# Mutating a nanobody against the DivIB POTRA domain

The starting design is a nanobody that lies along the strands of the POTRA domain of DivIB, a cell division protein from Bacillus cytotoxicus, and reaches onto a neighboring helix.

Target: SNIKKISVFGNHYMTDEQVMEKSGITYKTSYFRVTARQAEENLKKQIEIKSVDVKKRFPNKIDIHIEEY

Starting nanobody: EVQLLESGGGEVQPGGSLRLSCAASGFTDDDIKMSWYRQAPGKQREWVSTISNGDRSEYAESVKGRFTISRDNAKNTLYLQMSSLRAEDTAVYYCAAKESLELYERTLPNDPFLYWGQGTLVTVKP

The two are predicted to dock like this:
Amino acid sequence: SNIKKISVFGNHYMTDEQVMEKSGITYKTSYFRVTARQAEENLKKQIEIKSVDVKKRFPNKIDIHIEEY
Amino acid sequence: EVQLLESGGGEVQPGGSLRLSCAASGFTDDDIKMSWYRQAPGKQREWVSTISNGDRSEYAESVKGRFTISRDNAKNTLYLQMSSLRAEDTAVYYCAAKESLELYERTLPNDPFLYWGQGTLVTVKP
């Protein structure tokens, strides 16, 4: 099943859409193939992001928690 | 249709307290984050506090320990309890809310908060 919902937390100046874009997750991403670590690695490359924790929520949801500088 | 309506602003002396409320309606998503922002005259809008599902709360450093955000999900009402108020807290305070991104077609364009209230003025007399 593809990812249907992304909840983003801790982004007070970046938009949810910017965070999703930088994570690499799209509406075509398979829930069972995506890994939280891969999304976290993509997000850690962003200079605005101090820390990140990504959790998969069965069956088709991703929660992204970040801390901005 | 989503609507946010703030109330509770007013004048207060330094060291005083106020409680702001934001009545919310029209949301269908149960993963809503809600926030308070403020804007003082001549300054950029500043993030104050956010509460998300599970009552996880975050605060800007300038208000930590003085302000408490809370939410009554049964009433769809967001609160900001402000105490130990200072002159620099004078601003228009805005309630804001954002639903989770829905990916079945496209993500919505951008803004960290899709919905905003009208604002309520808090004045701390010097």
């Amino acid at each position: 099943s593809n990812i249907k919902k992304i909840s983003v937390f801790g982004n007070h100046y970046m938009t949810d859409e910017q965070v999703m874009e930088k994570s690499g997750i799209t509406y075509k991403t398979s829930y069972f193939r995506v890994t939280a670590r891969q999304a976290e690695e993509n997000l850690k490359k962003q200079i605005e992001i101090k820390s990140v924790d990504v959790k998969k929520r069965f069956p088709n949801k991703i929660d992204i928690h970040i801390e901005e500088y | 249709e989503v609507q946010l309506l703030e109330s509770g602003g007013g004048e207060v002396q330094p060291g005083g307290s106020l409680r702001l409320s934001c009545a919310a309606s029209g949301f269908t998503d149960d993963d809503i984050k809600m926030s308070w922002y403020r804007q003082a005259p001549g300054k950029q809008r500043e993030w104050v506090s956010t509460i998300s599902n599970g009552d996880r709360s975050e605060y800007a450093e300038s208000v930590k320990g003085r302000f408490t955000i809370s939410r009554d999900n049964a009433k769809n009402t967001l609160y900001l309890q402000m105490s130990s108020l200072r002159a620099e807290d004078t601003a228009v305070y805005y309630c804001a809310a954002k639903e989770s991104l829905e990916l079945y077609e496209r993500t919505l364009p951008n803004d960290p908060f899709l919905y905003w209230g009208q604002g309520t003025l808090v004045t701390v007399k010097p």

Numbering is sequential along each chain, not by an antibody scheme. In CDR3, Leu101 and Leu103 pair their backbones with target Ile6 and Lys4, while both rest on target Met20. CDR1 supplies salt bridges through Asp29, Asp31 and Lys33. CDR2 meets target Phe9, His12 and His65, with framework Tyr37 and Trp47 also reaching His12.

All structures and affinity changes here are computed predictions, with no measurements behind them.

## Serine in place of Pro112

Predicted affinity holds about level with this CDR3 mutation. Proline rests on target Thr15, whereas serine hydrogen-bonds to target Glu17, apparently an even trade. The starting sequence remains the working design.

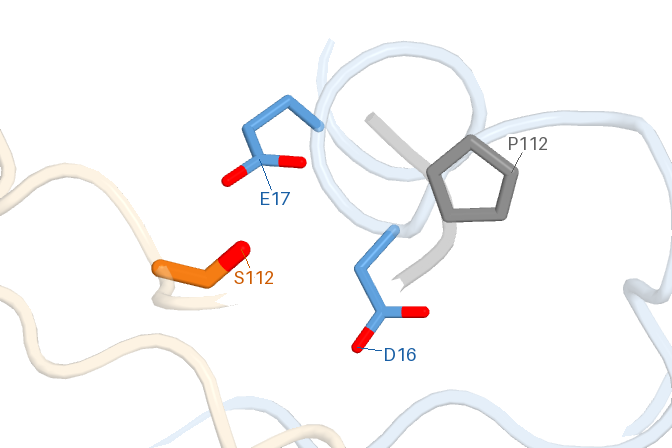
Serine (orange) in place of Pro112 (gray), with target Asp16 and Glu17 (blue). These views use one predicted model apiece and draw its polar contacts as dashes; the description keeps to bonds found in a majority of the models.

## Aspartate in place of Leu101, serine in place of Leu103

This CDR3 pair lowers predicted affinity and is dropped. Leu101 lies against target Asp16, Glu17 and Met20, and Leu103 against a patch including Ile3, Ile6 and Tyr27. The mutant cannot be placed reliably. Lost hydrophobic contact and an acid among acids are both plausible causes.

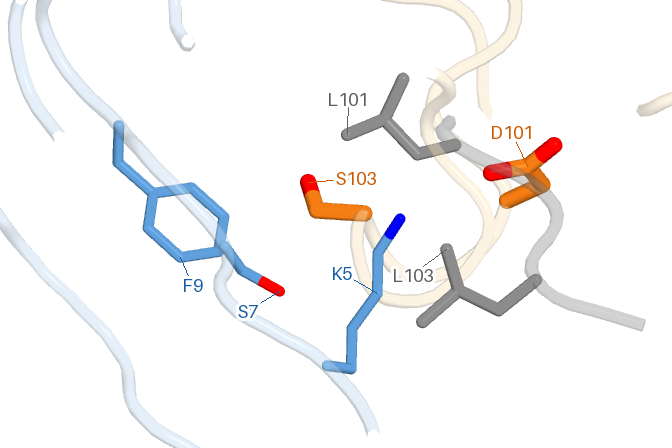
Aspartate and serine in place of Leu101 and Leu103, with target Lys5, Ser7 and Phe9.

## Phenylalanine in place of Leu103

Predicted affinity falls, so leucine stays. The mutant's position is uncertain, but hydrophobicity alone seems insufficient: the patch around target Ile3, Ile6, Met20 and Tyr27 may fit leucine better than a broad, rigid ring.

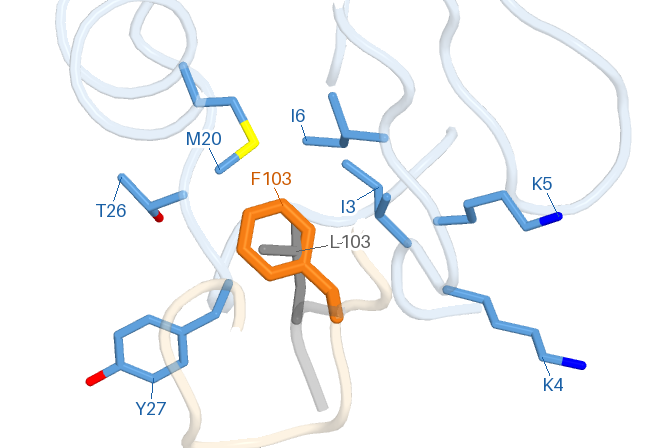
Phenylalanine in place of Leu103, with target Ile3, Ile6, Met20 and Tyr27.

## Tryptophan in place of Ser52, histidine in place of Lys98

Together these mutations reduce predicted affinity, and neither is kept. Ser52 in CDR2 touches target Phe9, while Lys98 in CDR3 forms a salt bridge with target Glu17. No dependable arrangement emerges for the mutant. Tryptophan could crowd the ring, and mostly neutral histidine could forfeit the charge pairing.

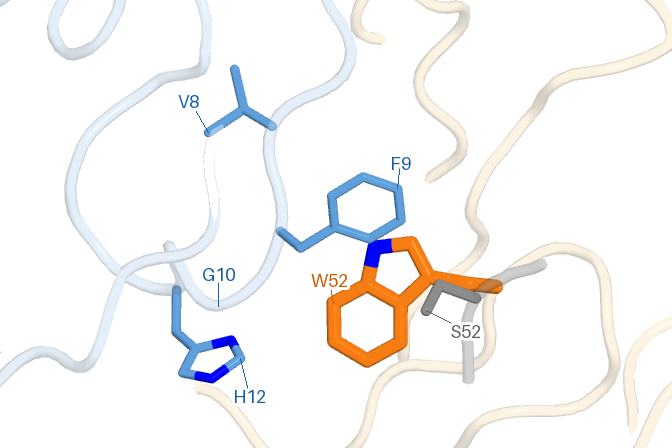
Tryptophan in place of Ser52, with target Val8, Phe9, Gly10 and His12.

## Tyrosine in place of Arg56

Predicted affinity rises, making this CDR2 mutant the working design. Arginine hydrogen-bonds to target His65, whereas tyrosine lies against both His65 and Phe9. Binder Lys33 also gains contact with Phe9, and Glu58 bonds to the backbone of target Gly10. Packing among rings seems to outweigh the framework hydrogen bonds lost at target His12 and Tyr13.

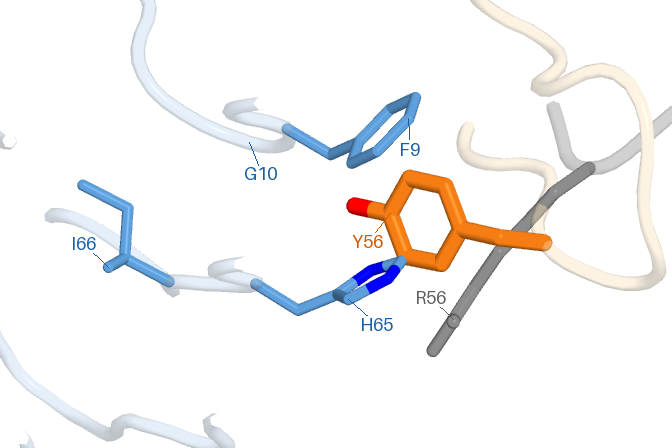
Tyrosine in place of Arg56, with target Phe9, Gly10, His65 and Ile66.

## Histidine in place of Tyr56, phenylalanine in place of Leu101

Predicted affinity falls sharply, and the pair is discarded. With no trustworthy placement, the cause stays open. Histidine offers target Phe9 and His65 a smaller ring, while phenylalanine may disturb the backbone pairing with target Ile6.

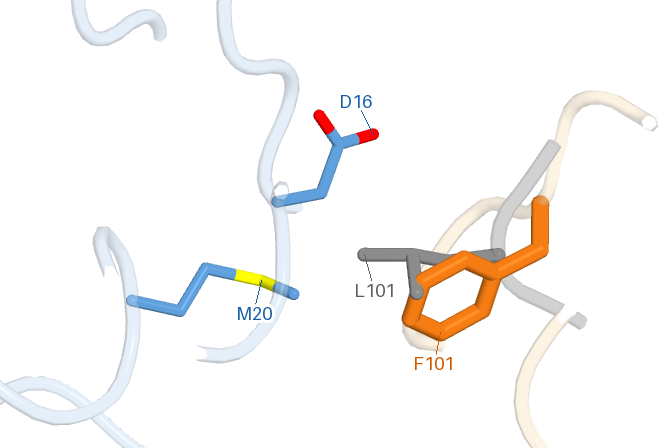
Phenylalanine in place of Leu101, with target Asp16 and Met20.

## Tyrosine in place of Asp31

This CDR1 mutation brings a large fall in predicted affinity. In the working design, Asp31 forms salt bridges with target Lys5, Arg57 and Lys61. The mutant's orientation is unresolved, but a neutral ring probably cannot replace an acid in that basic cluster. Aspartate stays.

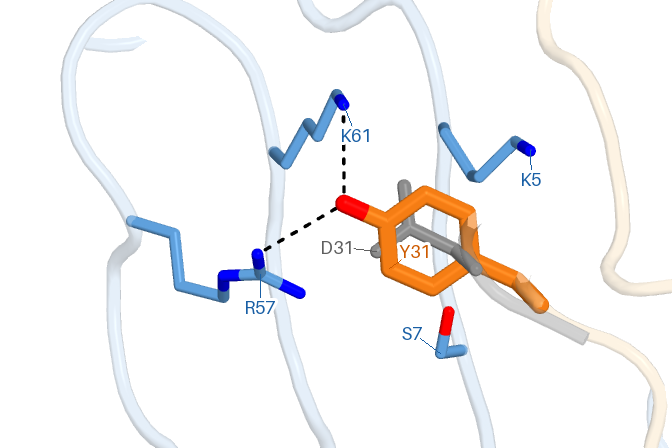
Tyrosine in place of Asp31, with target Lys5, Ser7, Arg57 and Lys61.

## Proline in place of Ser100, leucine in place of Glu105

Predicted affinity probably falls, so these CDR3 mutations are left behind. Serine hydrogen-bonds to target Ser7; proline, which has no donor, touches Lys5 instead. Leucine loses glutamate's contact with target Tyr27. A new salt bridge from binder Glu102 to target Lys5 may not cover those losses.

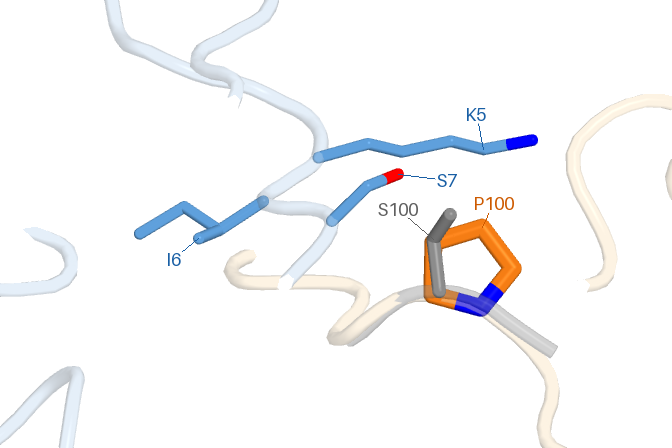
Proline in place of Ser100, with target Lys5, Ile6 and Ser7.

## Isoleucine in place of Ser52

Predicted affinity drops steeply, and serine is retained. Its contact with target Phe9 gives way to an ill-defined complex. Consistent with the earlier tryptophan mutant, there may be room here only for a small side chain, even beside an aromatic partner.

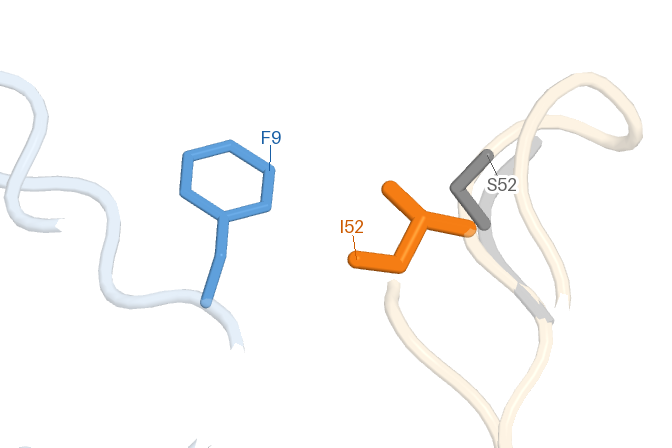
Isoleucine in place of Ser52, with target Phe9.

## Tyrosine in place of Asp111

This CDR3 mutation leaves predicted affinity essentially unchanged and is not adopted. Aspartate grazes target Glu17, while tyrosine makes fuller contact. Elsewhere, binder Glu102 gains a salt bridge, but hydrogen bonds to target Gly10 and Asn11 disappear, so the effects may cancel.

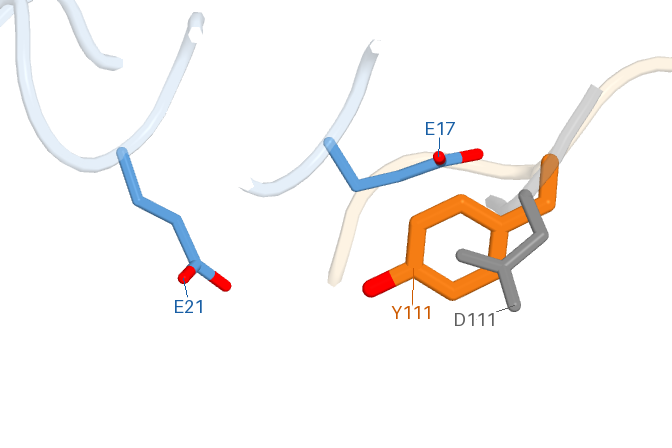
Tyrosine in place of Asp111, with target Glu17 and Glu21.

## Phenylalanine in place of Thr107

Predicted affinity falls, and CDR3 keeps its threonine. Thr107 only brushes target Tyr27, yet the larger ring finds no lasting contact, and binder Glu105 loses Tyr27 too. The added hydrophobic surface apparently goes unused.

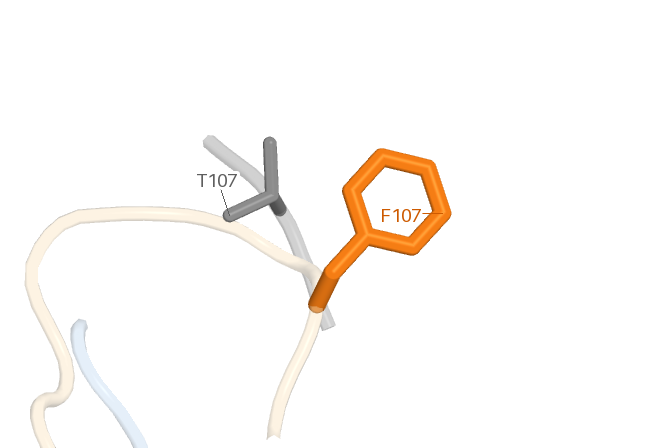
Phenylalanine in place of Thr107, with no target residue near enough to show.

## Leucine in place of Glu105, isoleucine in place of Thr107

A steep fall in predicted affinity rules out this pair. Both original residues touch target Tyr27, threonine only lightly. The mutant has no clear docking position, and those modest contacts do not explain so large a loss.

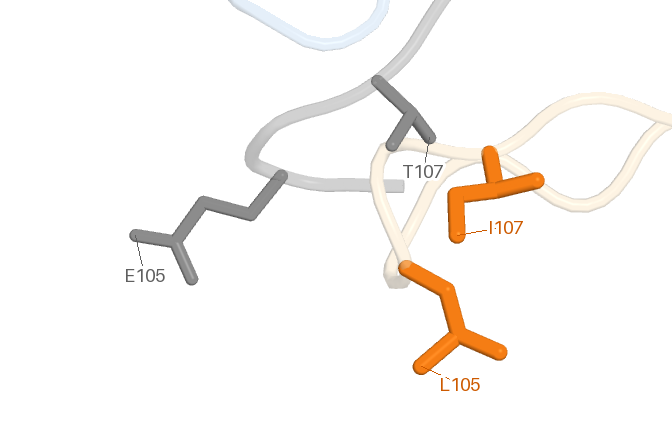
Leucine and isoleucine in place of Glu105 and Thr107, with no target residue close enough to draw.

## Isoleucine in place of Leu101, aspartate in place of Glu102

Predicted affinity rises greatly, and both mutations enter the working design. Isoleucine keeps the backbone bond to target Ile6 and now packs against that residue, retaining Asp16 and Met20 but releasing Glu17. Asp102 merely skims target Lys4, where glutamate skims Lys4 and Lys5. Binder Leu108 takes over from Glu105 at target Tyr27.

Branching near the backbone makes isoleucine well suited to strands, which could explain the gain, although the mutations are not tested separately.

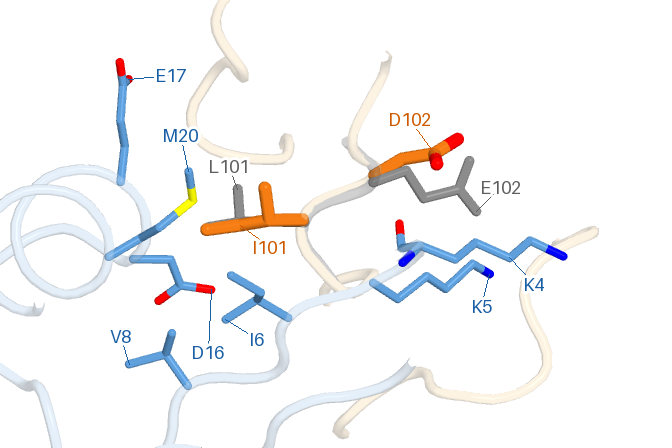
Isoleucine and aspartate in place of Leu101 and Glu102, with target Lys4, Ile6, Asp16 and Met20.

## Lysine in place of Asp31

Reversing this charge lowers predicted affinity, so aspartate remains. Its salt bridges to target Arg57 and Lys61 are exchanged for one to Asp63, with lysine close to the positive Arg57. Repulsion probably contributes, as may the lost bridge from binder Asp29 to target Lys5 and reduced packing on target Phe9.

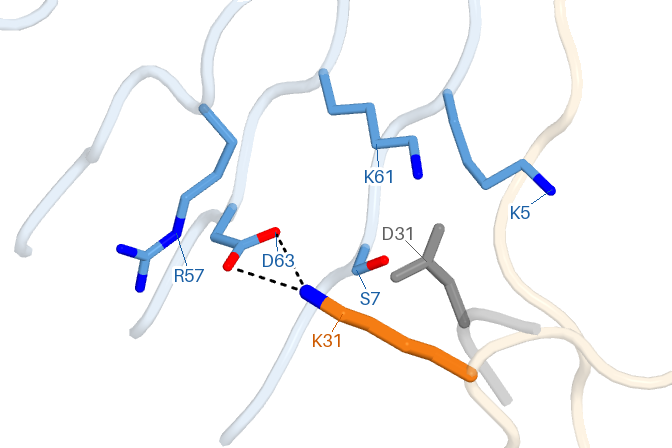
Lysine in place of Asp31, with target Lys5, Arg57, Lys61 and Asp63.

## Tyrosine in place of Ile101

Predicted affinity falls far below that of the working design, which keeps isoleucine. Ile101 fits among target Ile6, Asp16 and Met20, while the mutant settles into no convincing position. As the earlier phenylalanine also suggests, a ring may be too bulky here.

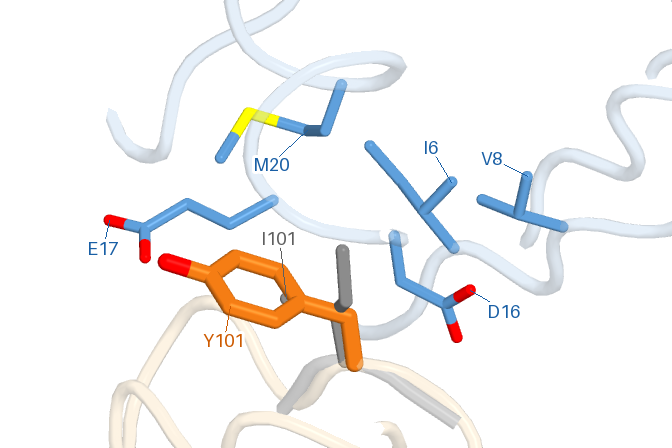
Tyrosine in place of Ile101, with target Ile6, Val8, Asp16, Glu17 and Met20.

## Glutamate in place of Pro109

With this CDR3 mutation, predicted affinity falls, and proline stays. Proline rests on target Met20, whereas glutamate just reaches Glu17. Binder Lys98 shifts its salt bridge from target Asp16 to Glu17, and Leu108 leaves target Tyr27. Extra negative charge may be unwelcome beside this acidic helix.

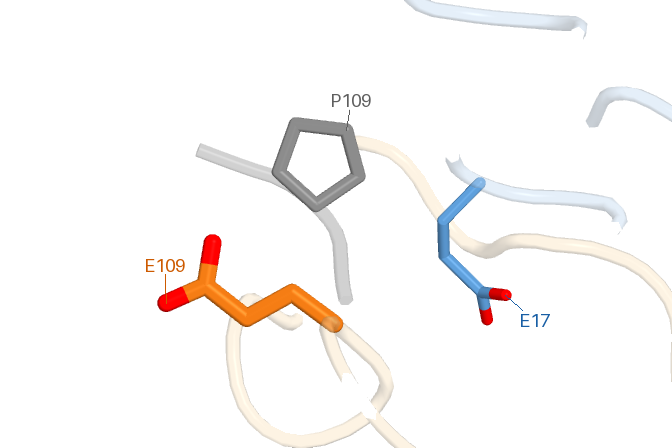
Glutamate in place of Pro109, with target Glu17.

## Glutamine in place of Pro109

Here predicted affinity rises, and glutamine joins the working design. It gives up proline's contact with target Met20 and makes no consistent one itself, so the benefit looks indirect. Binder Lys98 and Asp102 gain salt bridges to target Glu17 and Lys4, respectively.

The glutamate mutant gains those too, but only glutamine preserves the bridge from Lys98 to target Asp16. Removing proline may let the loop resettle, with a neutral replacement avoiding repulsion.

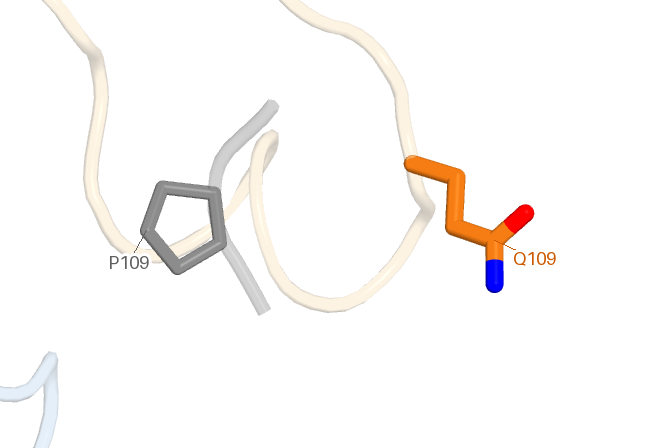
Glutamine in place of Pro109, with no target residue near enough to appear.

## Tryptophan in place of Lys33, tyrosine in place of Ser100

These mutations send predicted affinity sharply down and are set aside. Lys33 bonds to the backbone of target Val8, touches Phe9 and pairs with Asp16, while Ser100 sits against target Ser7. The mutant's geometry is uncertain; lost charge pairing, crowding or both could be responsible.

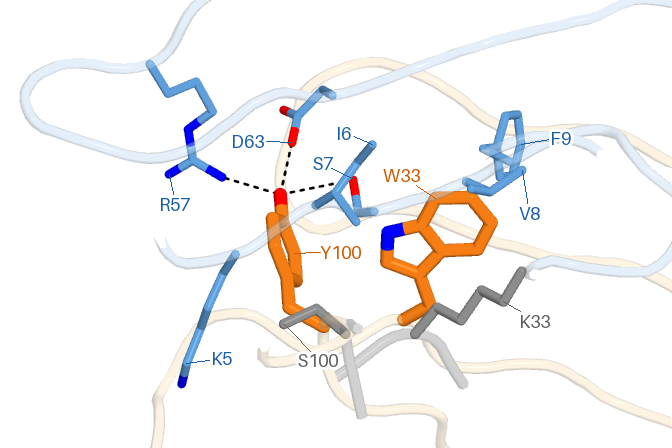
Tryptophan and tyrosine in place of Lys33 and Ser100, with target Ser7, Val8 and Phe9.

## Glutamate in place of Asp29

Predicted affinity hardly moves, and the working design is unchanged. Either acid forms a salt bridge from CDR1 to target Lys5, suggesting that the extra length matters little.

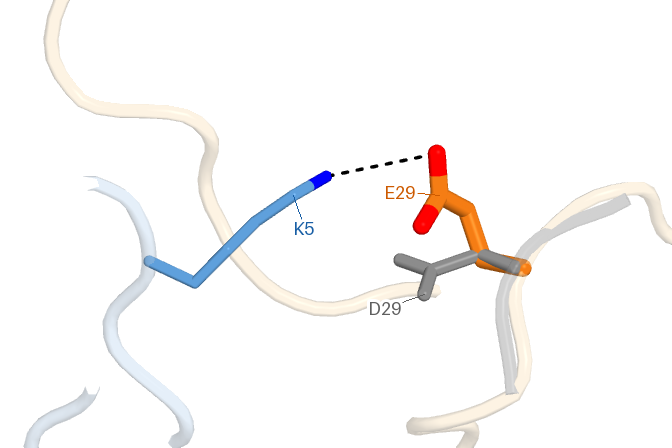
Glutamate in place of Asp29, with target Lys5.

## The resulting design and what the target wants

The best design carries tyrosine in place of Arg56, isoleucine in place of Leu101, aspartate in place of Glu102 and glutamine in place of Pro109. Its predicted affinity is far above the starting design's, and its interface is modelled with confidence.

Final nanobody: EVQLLESGGGEVQPGGSLRLSCAASGFTDDDIKMSWYRQAPGKQREWVSTISNGDYSEYAESVKGRFTISRDNAKNTLYLQMSSLRAEDTAVYYCAAKESIDLYERTLQNDPFLYWGQGTLVTVKP

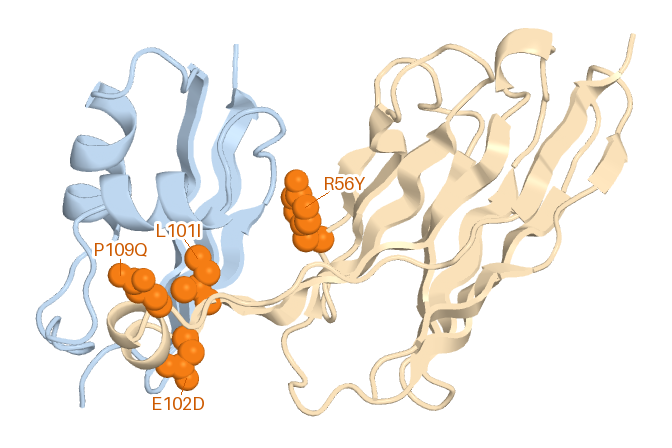
The final complex, with the target pale blue, the binder pale orange and the mutated side chains as orange spheres.

The predictions favor a CDR3 that pairs its backbone with target Lys4 and Ile6 and sets medium-sized aliphatic side chains against Ile6 and Met20. That means isoleucine at binder position 101, tested alongside Asp102, and leucine at 103. Around target Phe9 and His65, they favor tyrosine at binder position 56 with a small serine at 52.

The preferred charges are complementary: binder acids at 29 and 31 face target Lys5, Arg57 and Lys61, and binder lysines at 33 and 98 face target Asp16 and Glu17, though those lysines are replaced only in double mutants. At binder position 109, neutral glutamine does best.

On the nanobody, the predictions argue against rings at 101, 103 or 107, bulk at 52, removing the acid at 31 and adding one at 109.